The target is an HPr family phosphocarrier protein from Candidatus Avisuccinivibrio stercorigallinarum.

Target sequence: MQEFTFELSDPRGIHARPAGILSKFLSRFACDITIGAAEDDQVNAKHLLELMQLPLRQGDTLLMQFSGRDEVEAAEQTERFLSEHF

Starting nanobody, numbered sequentially along its chain: QVQLQESGGGLVQAGGSLRLSCAASGSIFDFNASGWYRQAPGKLRELVAAIYDDGDTAYADSVKGRFTISRDNAKNTVYLQMNSLKAEDTAVYYCNAVRLREDGVDQYWGQGTQVTVSS

Modelled complex:
């Protein structure tokens, strides 16, 4: 399992357009990918509607977890993707 | 043009059941996600149940075990079976569907259907 945290800077949280972009990007990977405020409060990051429902505010730290055969590559590419787009 | 039409709402006693339907017209049913939201007076709209193009489903904690979302692609319809209804389930229920594009997201909403649960 790979994991990292990132800080959300968008005051609107993860709304429809960013959620769609992120879920589409993540869907290219075979591993299970989850996102949430805490380890015990994770949702499927490939699931657009659940991304939009995360109770997030600007400045909140999110935990992402990757588990599967391509977990290392997925985590590395996703961290770069987030730094470039969010 | 895609249009979503909800039906099946109404008044029901606590403990009862309702089945909501959301029929899509104006396009084939190829949405990446479809779901049901609800909004009670004075509250924010919340996601109740979702179904994705791979068949995965998700539910709000407050409805798990009582509500079931399903999809019939031949009829272009998404269903929400609501069992063991409680007064707290009283709200306007909205159907939502989302289509991902390469450079964006198309999001569609129904007009809403009222569900009222009496004690």
């Amino acid at each position: 399992m790979q994991e990292f945290t990132f800080e959300l800077s968008d005051p609107r949280g993860i709304h429809a357009r960013p959620a769609g972009i992120l879920s589409k990007f993540l869907s290219r990977f075979a591993c299970d990918i989850t996102i949430g405020a805490a380890e015990d409060d994770q949702v499927n990051a490939k699931h657009l509607l659940e991304l939009m429902q995360l109770p997030l505010r600007q400045g909140d730290t999110l935990l992402m977890q990757f588990s599967g055969r391509d977990e290392v590559e997925a985590a590395e590419q996703t961290e770069r993707f987030l730094s470039e787009h969010f | 043009q895609v249009q979503l039409q909800e039906s099946g709402g109404g008044l029901v006693q606590a403990g009862g059941s309702l089945r909501l339907s959301c029929a899509a017209s104006g396009s084939i049913f190829d949405f990446n996600a479809s779901g049901w939201y609800r909004q009670a007076p004075g509250k924010l709209r919340e996601l109740v149940a979702a179904i994705y193009d791979d068949g995965d489903t998700a539910y709000a904690d407050s409805v798990k075990g009582r509500f079931t979302i399903s999809r019939d692609n031949a009829k272009n319809t998404v269903y929400l079976q609501m069992n063991s209804l409680k007064a707290e389930d009283t709200a306007v229920y909205y159907c939502n569907a989302v289509r991902l594009r390469e450079d964006g997201v198309d999001q569609y909403w129904g007009q809403g259907t009222q569900v009222t649960v009496s004690s």

Every structure and effect described here is a computed prediction, and none has been confirmed by experiment.

## Candidate 1

Is predicted binding to the target diminished in the S34G+L100R+V105R variant? Yes, greatly. In the starting binder, CDR3 residues L100 and V105 rest against target G20 and R17 respectively, while S34 in CDR1 grazes target L49. The candidate has no reliable modelled placement. An arginine at 105 might repel target R17, but any of the replacements could be responsible. The starting sequence remains the working design.

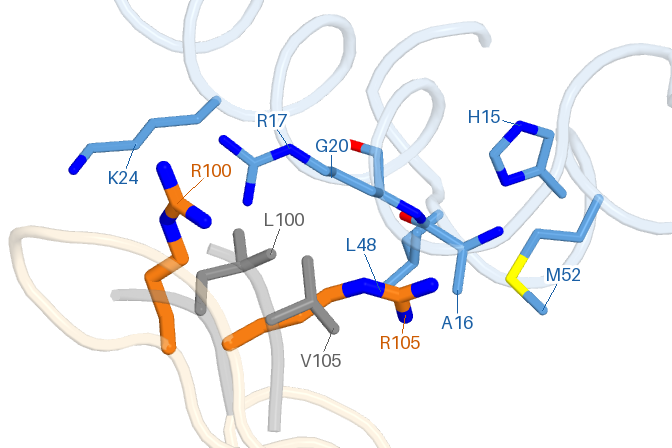
L100R and V105R laid onto the earlier pose near target R17, G20 and K24, with old side chains gray, new ones orange and target residues blue. Only one of the repeated predictions is pictured each time, with dashes for its possible hydrogen bonds; only those that persist from model to model count as bonds in the text.

## Candidate 2

Does A58G+L100V+E102G cost us anything in predicted binding? No, it gains binding. Binder V100 keeps leucine's contact with target G20 and adds K24, and binder A33 picks up target L48. Meanwhile, G58 only brushes target E50, where alanine sat against it, and G102 gives up glutamate's faint contact with K24. The shorter valine may fit the target helix more closely, though the credit cannot be divided. This becomes the working design.

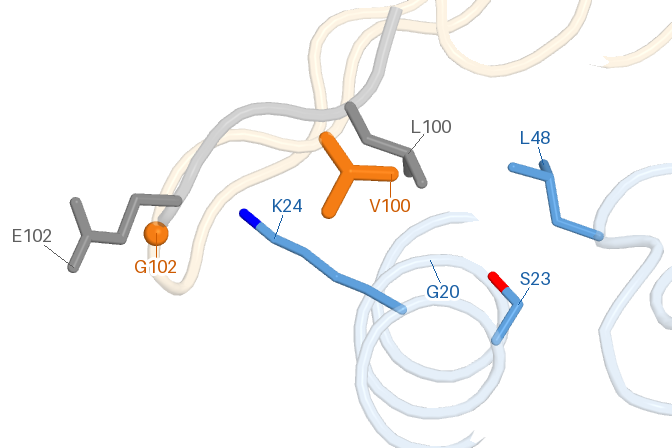
L100V and E102G beside target G20, S23, K24 and L48.

## Candidate 3

Is the G35F+Y52G+N96W variant expected to bind the target worse? Yes, much worse. Binder Y52, in CDR2, lies against target H47 and L49 and hydrogen-bonds to the backbone of L49 and E50, as well as to the E50 side chain. Glycine removes both ring and hydroxyl. Binder G35 and N96, which only skim L49, become large aromatics. With no dependable pose to inspect, lost contacts and crowding are both plausible causes. We keep candidate 2.

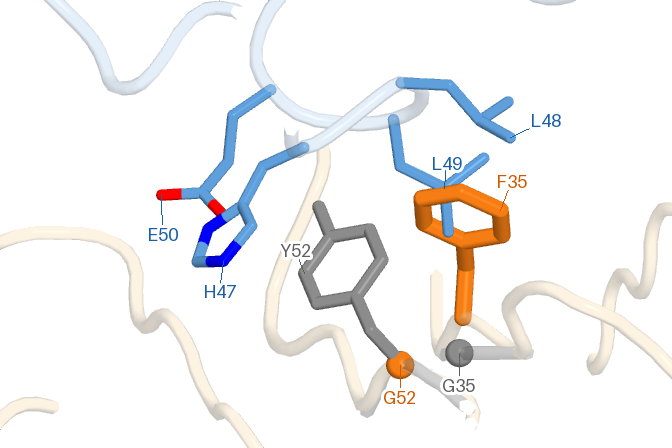
Y52G and G35F laid onto the earlier pose near target H47, L48, L49 and E50.

## Candidate 4

Does Y52L+T57L+G58R+Q107M weaken or strengthen modelled binding? It weakens it severely, and no credible complex emerges. Binder T57, G58 and Q107 had only marginal contacts, with target H47, with E50, and with A16 and M52, respectively. Leucine at 52 stays hydrophobic but cannot supply tyrosine's hydrogen bonds, which makes it a reasonable suspect. Placing an arginine near the acidic E50 does not rescue the combination, and it is dropped.

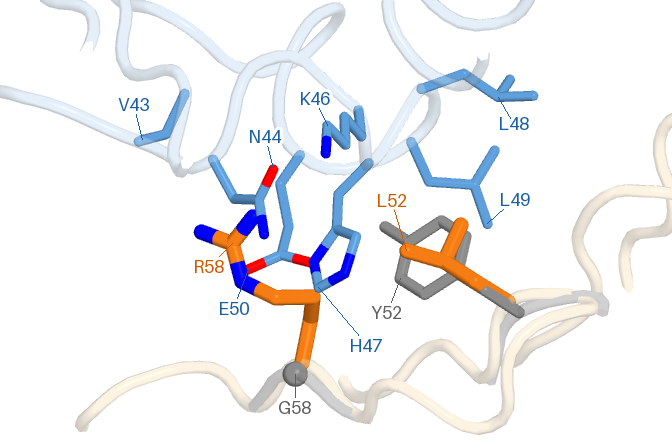
Y52L and G58R laid onto the earlier pose near target H47, L49 and E50.

## Candidate 5

What does G102Q do to the predicted strength of the complex? Nothing notable. Glycine at this CDR3 position has no lasting contact with the target, and glutamine just reaches target K24, much as the original glutamate did. So light a touch apparently adds little. Candidate 2 remains the working design.

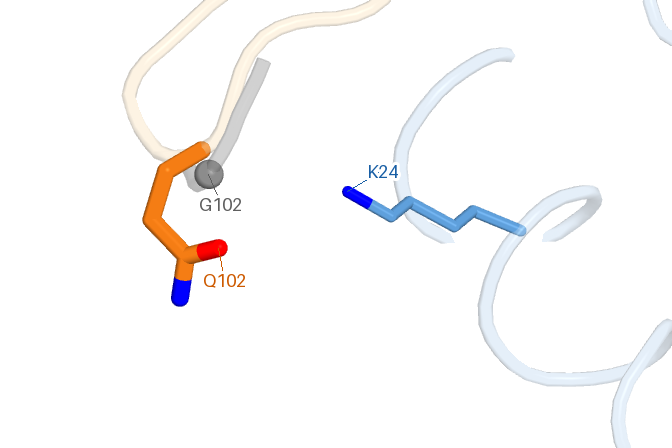
G102Q near target K24.

## Candidate 6

Might G35L+Y52N+D56N+G58H make this a weaker binder in the prediction? Yes, a far weaker one, with no trustworthy placement. Binder Y52 and D56 both sit against target H47, and D56 hydrogen-bonds to it. Asparagine is much shorter than tyrosine and lacks aspartate's charge, so this grip may suffer at both positions. Leucine and histidine also add bulk where the binder's glycines lay close to target L49 and E50. None of these replacements is kept.

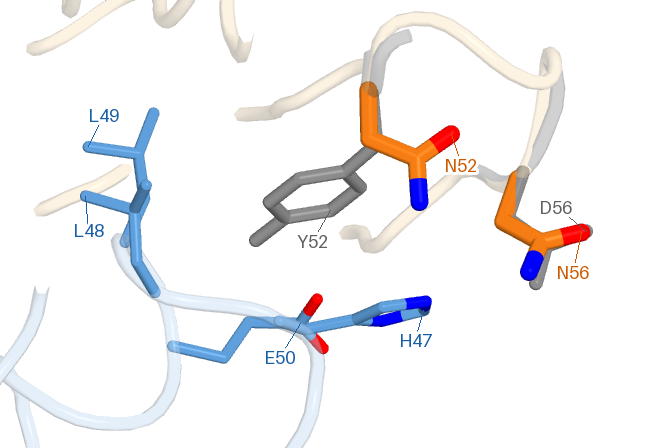
Y52N and D56N laid onto the earlier pose near target H47, L48, L49 and E50.

## Candidate 7

Is computed binding diminished in the G104R variant? No, it is enhanced. Neither glycine nor arginine at this CDR3 position touches the target consistently, so the contacts do not explain the gain. Replacing a flexible glycine might steady the loop, but that is conjecture. G104R joins the working design.

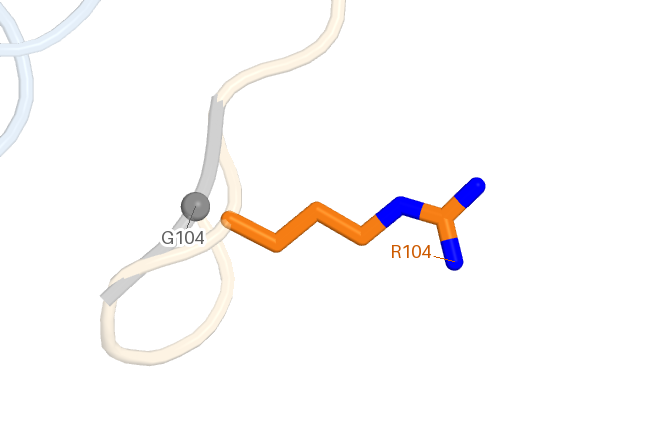
G104R, with no target residue close enough to be drawn.

## Candidate 8

Does A33P+T57A+D103E cost us anything in expected binding? Yes, a great deal is lost. Binder A33 nestles against target L48 and L49, T57 grazes H47, and D103 makes a backbone hydrogen bond with R17. Proline restricts the CDR1 backbone, alanine trims position 57, and glutamate holds the charge at 103 farther out. The candidate cannot be placed with confidence, so we cannot tell which change matters. We stay with candidate 7.

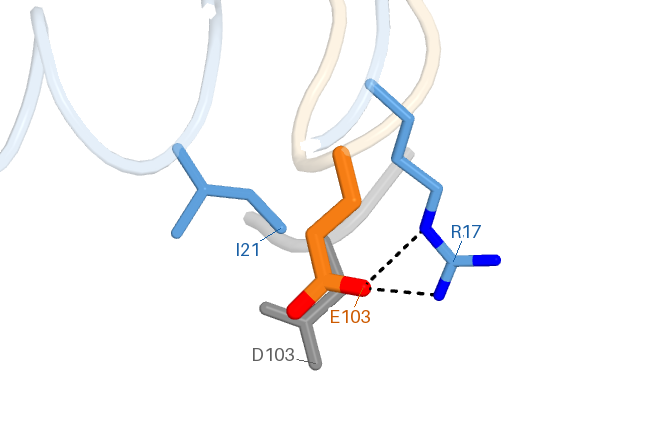
D103E near target R17 and I21.

## Candidate 9

Is the F29S+F31I+S34M variant predicted to bind worse? No, about equally. Binder positions 29 and 31 have no persistent target contact before or after, and methionine at 34 skims target L49 just as serine did. Binder Q107 settles against target A16, without a net benefit. These CDR1 side chains seem to contribute little directly, and the working design is unchanged.

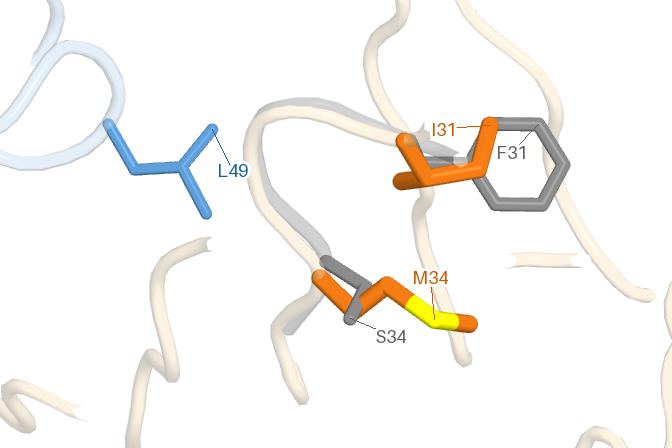
S34M and F31I, with target L49.

## Candidate 10

Does S34M+D54N+G58N+D106T weaken or strengthen predicted binding? It strengthens it. Where binder G58 hardly reached target E50, asparagine lies against it and forms a hydrogen bond, a natural pairing of amide and carboxylate. Binder M34 still only grazes L49, and positions 54 and 106 remain out of steady contact.

Elsewhere, binder V105 gains target G20, Q107 gains A16, and Y52 gains a hydrogen bond to the L49 backbone, while the binder's framework L47 loses contact with E50. N58 offers the most visible explanation, but it is not isolated, and removing two negative charges could also matter. All four replacements enter the working design.

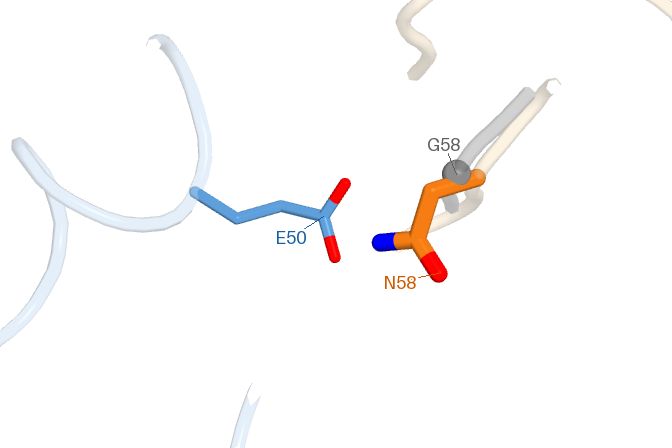
G58N beside target E50.

## Candidate 11

What does A33P alone do to the modelled strength of the complex? It weakens it. Alanine touches both target L48 and L49, whereas proline keeps only L49. The effect spreads into CDR2: binder A50 and Y52 both stop resting against L49, and Y52 trades its hydrogen bond to the E50 backbone for one to the L48 backbone.

Proline's ring probably shifts how the binder seats around these leucines. It may have contributed to the larger loss in candidate 8, though that came from a different working design. Alanine stays.

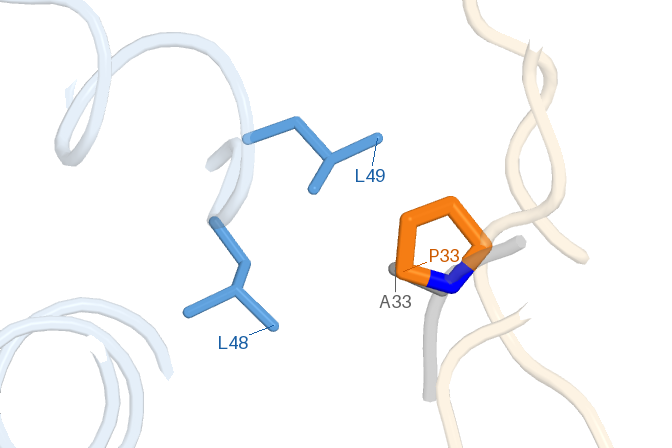
A33P beside target L48 and L49.

## Candidate 12

Would Y52S+N96A+V100S+V105Q be expected to make this a weaker binder? Yes, far weaker, and the model finds no convincing arrangement. Binder V100 had covered target G20 and K24, and V105 had covered R17 and G20. Polar replacements may suit that surface less well. The candidate also removes the Y52 ring from target H47 and L49 and shortens N96, which lightly touched L49, so the valines cannot be judged separately. We keep candidate 10.

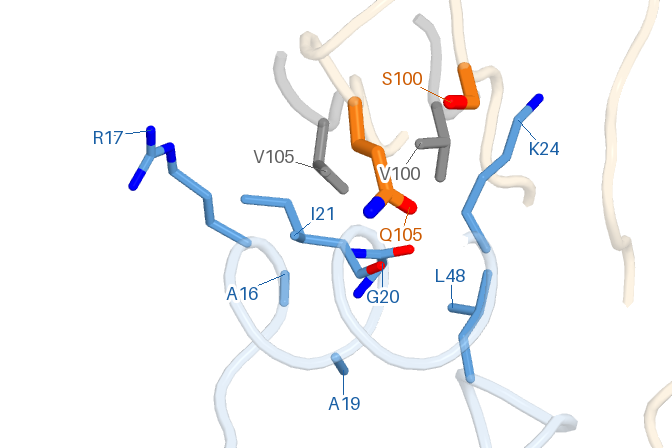
V105Q and V100S laid onto the earlier pose near target R17, G20 and K24.

## Candidate 13

Is predicted binding diminished in the A33V+Y52D+N58L+V100L variant? Yes, sharply, leaving no reliable pose. Aspartate at binder position 52 would put a negative charge near target E50, and leucine at 58 cannot repeat asparagine's hydrogen bond to that residue. Valine at 33 adds bulk beside target L48 and L49. Leucine at 100 already sat against G20 in the starting design, making it a less likely cause. The candidate is set aside.

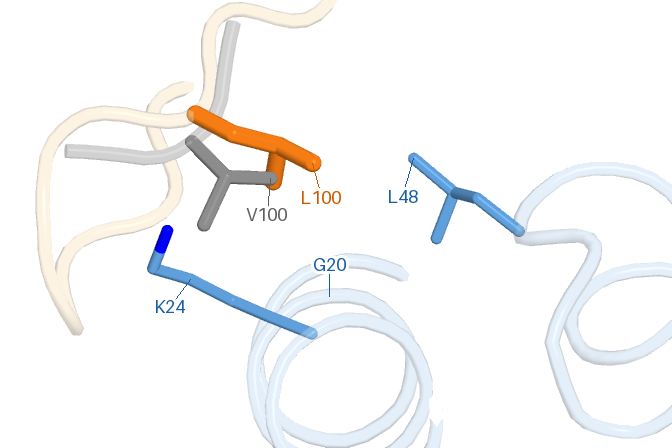
V100L near target G20, K24 and L48.

## Candidate 14

Does V105Y cost us anything in computed binding? Yes, the loss is large. Binder V105 lies against target R17 and G20. Tyrosine keeps R17 but exchanges G20 for A16, while binder Q107 loses its own contact with A16. Because G20 has no side chain, a compact valine can approach the helix closely there. The larger ring probably cannot, and it may displace Q107. Valine stays.

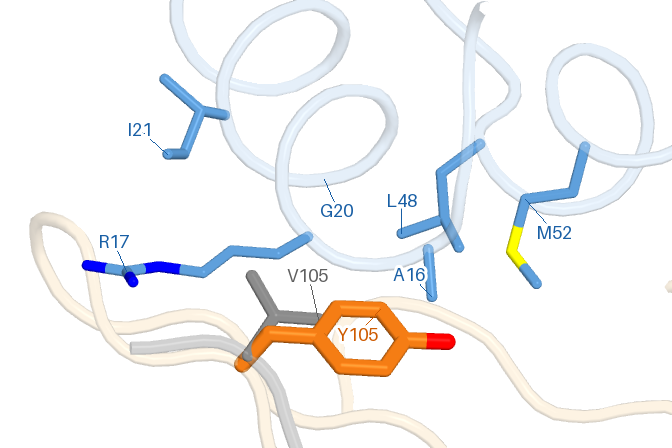
V105Y among target A16, R17, G20 and I21.

## Candidate 15

Is the N58A+D103L+T106D variant going to bind worse, according to the model? No, about equally. Binder A58 still touches target E50 but lacks the hydrogen bond. L103 gives up aspartate's salt bridge with target R17, keeps the backbone hydrogen bond to it, and gains nonpolar contact with I21. Position 106 stays out of contact, and binder Q107 loses target A16.

The new contact with I21 may offset the polar losses, or those interactions may be worth little. Either way, neither N58 nor D103 is indispensable in this combination. Candidate 10 remains the working design.

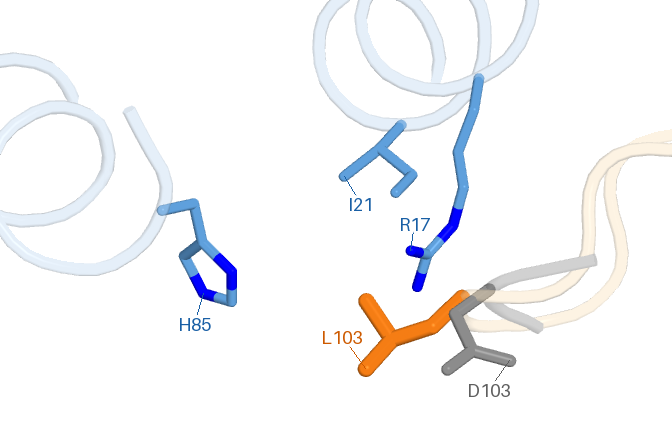
D103L near target R17, I21 and H85.

## Candidate 16

Does Y52A+N96S+V98P weaken or strengthen expected binding? It weakens it drastically, with no well-defined complex. Alanine cannot reproduce binder Y52's contacts with target H47, L49 and E50. Proline replaces V98, which leaned on target L48, and may reshape CDR3, while serine alters N96's slight contact with L49. The tyrosine is again a suspect, but not the only one. The working design stands.

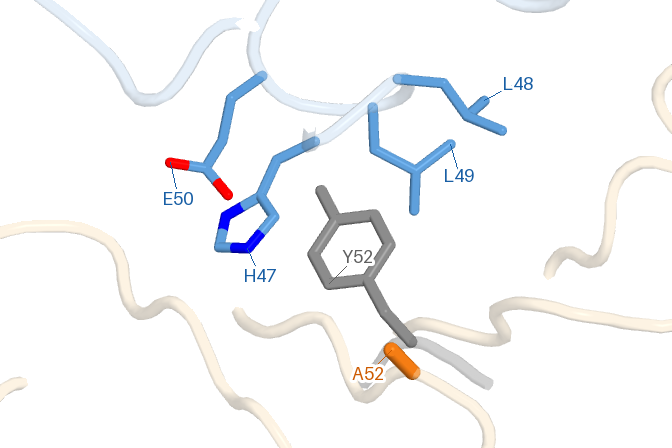
Y52A laid onto the earlier pose near target H47, L48, L49 and E50.

## Candidate 17

What does Y52S alone do to the predicted strength of the complex? It weakens it enormously, and the binder no longer has a dependable placement. Serine retains a hydroxyl, but it presumably cannot reach the backbone of target L49 and E50, and it has no ring to lay against H47 and L49. Changing this one binder residue is enough to lose the modelled complex, which fits the outcome of every other candidate lacking Y52. Tyrosine stays.

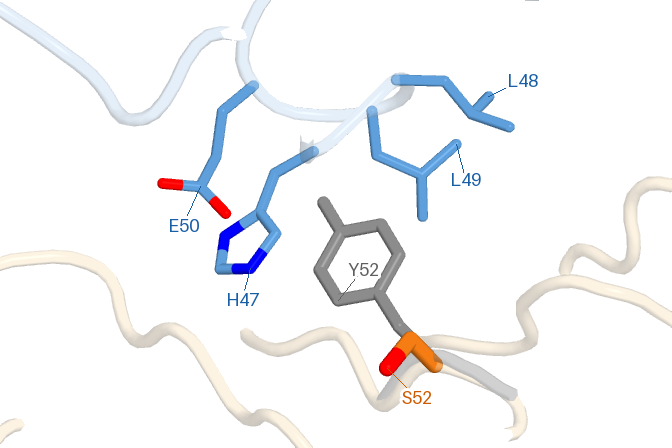
Y52S laid onto the earlier pose near target H47, L48, L49 and E50.

## The resulting design

Candidate 10 is the best overall, carrying S34M+D54N+A58N+L100V+E102G+G104R+D106T relative to the start. It is predicted to bind far better than the starting nanobody, with moderate confidence in the modelled interface.

Final sequence: QVQLQESGGGLVQAGGSLRLSCAASGSIFDFNAMGWYRQAPGKLRELVAAIYDNGDTNYADSVKGRFTISRDNAKNTVYLQMNSLKAEDTAVYYCNAVRVRGDRVTQYWGQGTQVTVSS

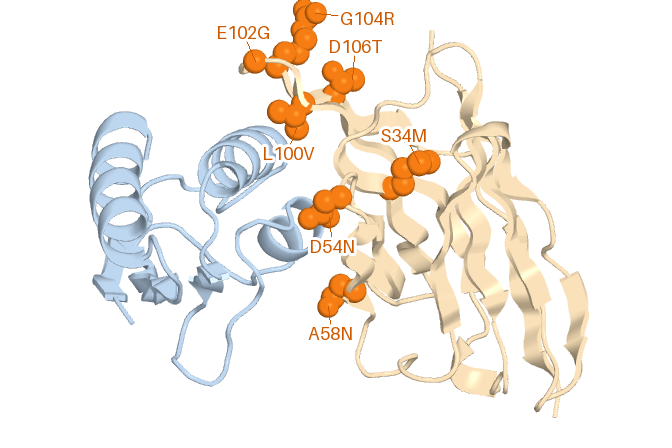
The whole final complex, with the target pale blue, the binder pale orange and the side chains that differ from the start as orange spheres.

## What the predictions favor

Around target H47, L48, L49 and E50, the predictions favor tyrosine at binder position 52, combining a broad ring with a far-reaching hydroxyl. Other aromatics are untested there. Binder A33, L47, A50 and V98 provide nonpolar surfaces for the target's leucines, and D56 hydrogen-bonds to H47, although only A33 among these is tested alone. Asparagine at 58 suits target E50, with alanine also workable.

Along the target helix bearing A16, R17, G20 and K24, the predictions favor compact hydrophobic side chains, with valine at binder positions 100 and 105 and the firmer evidence at 105. Binder position 103 holds R17 through a backbone hydrogen bond, with either aspartate or leucine in the combinations tried. Arginine at 104 improves predicted binding without an evident contact.

The clearest things to avoid in the binder are shrinking Y52, putting proline at 33 and placing a bulky ring at 105.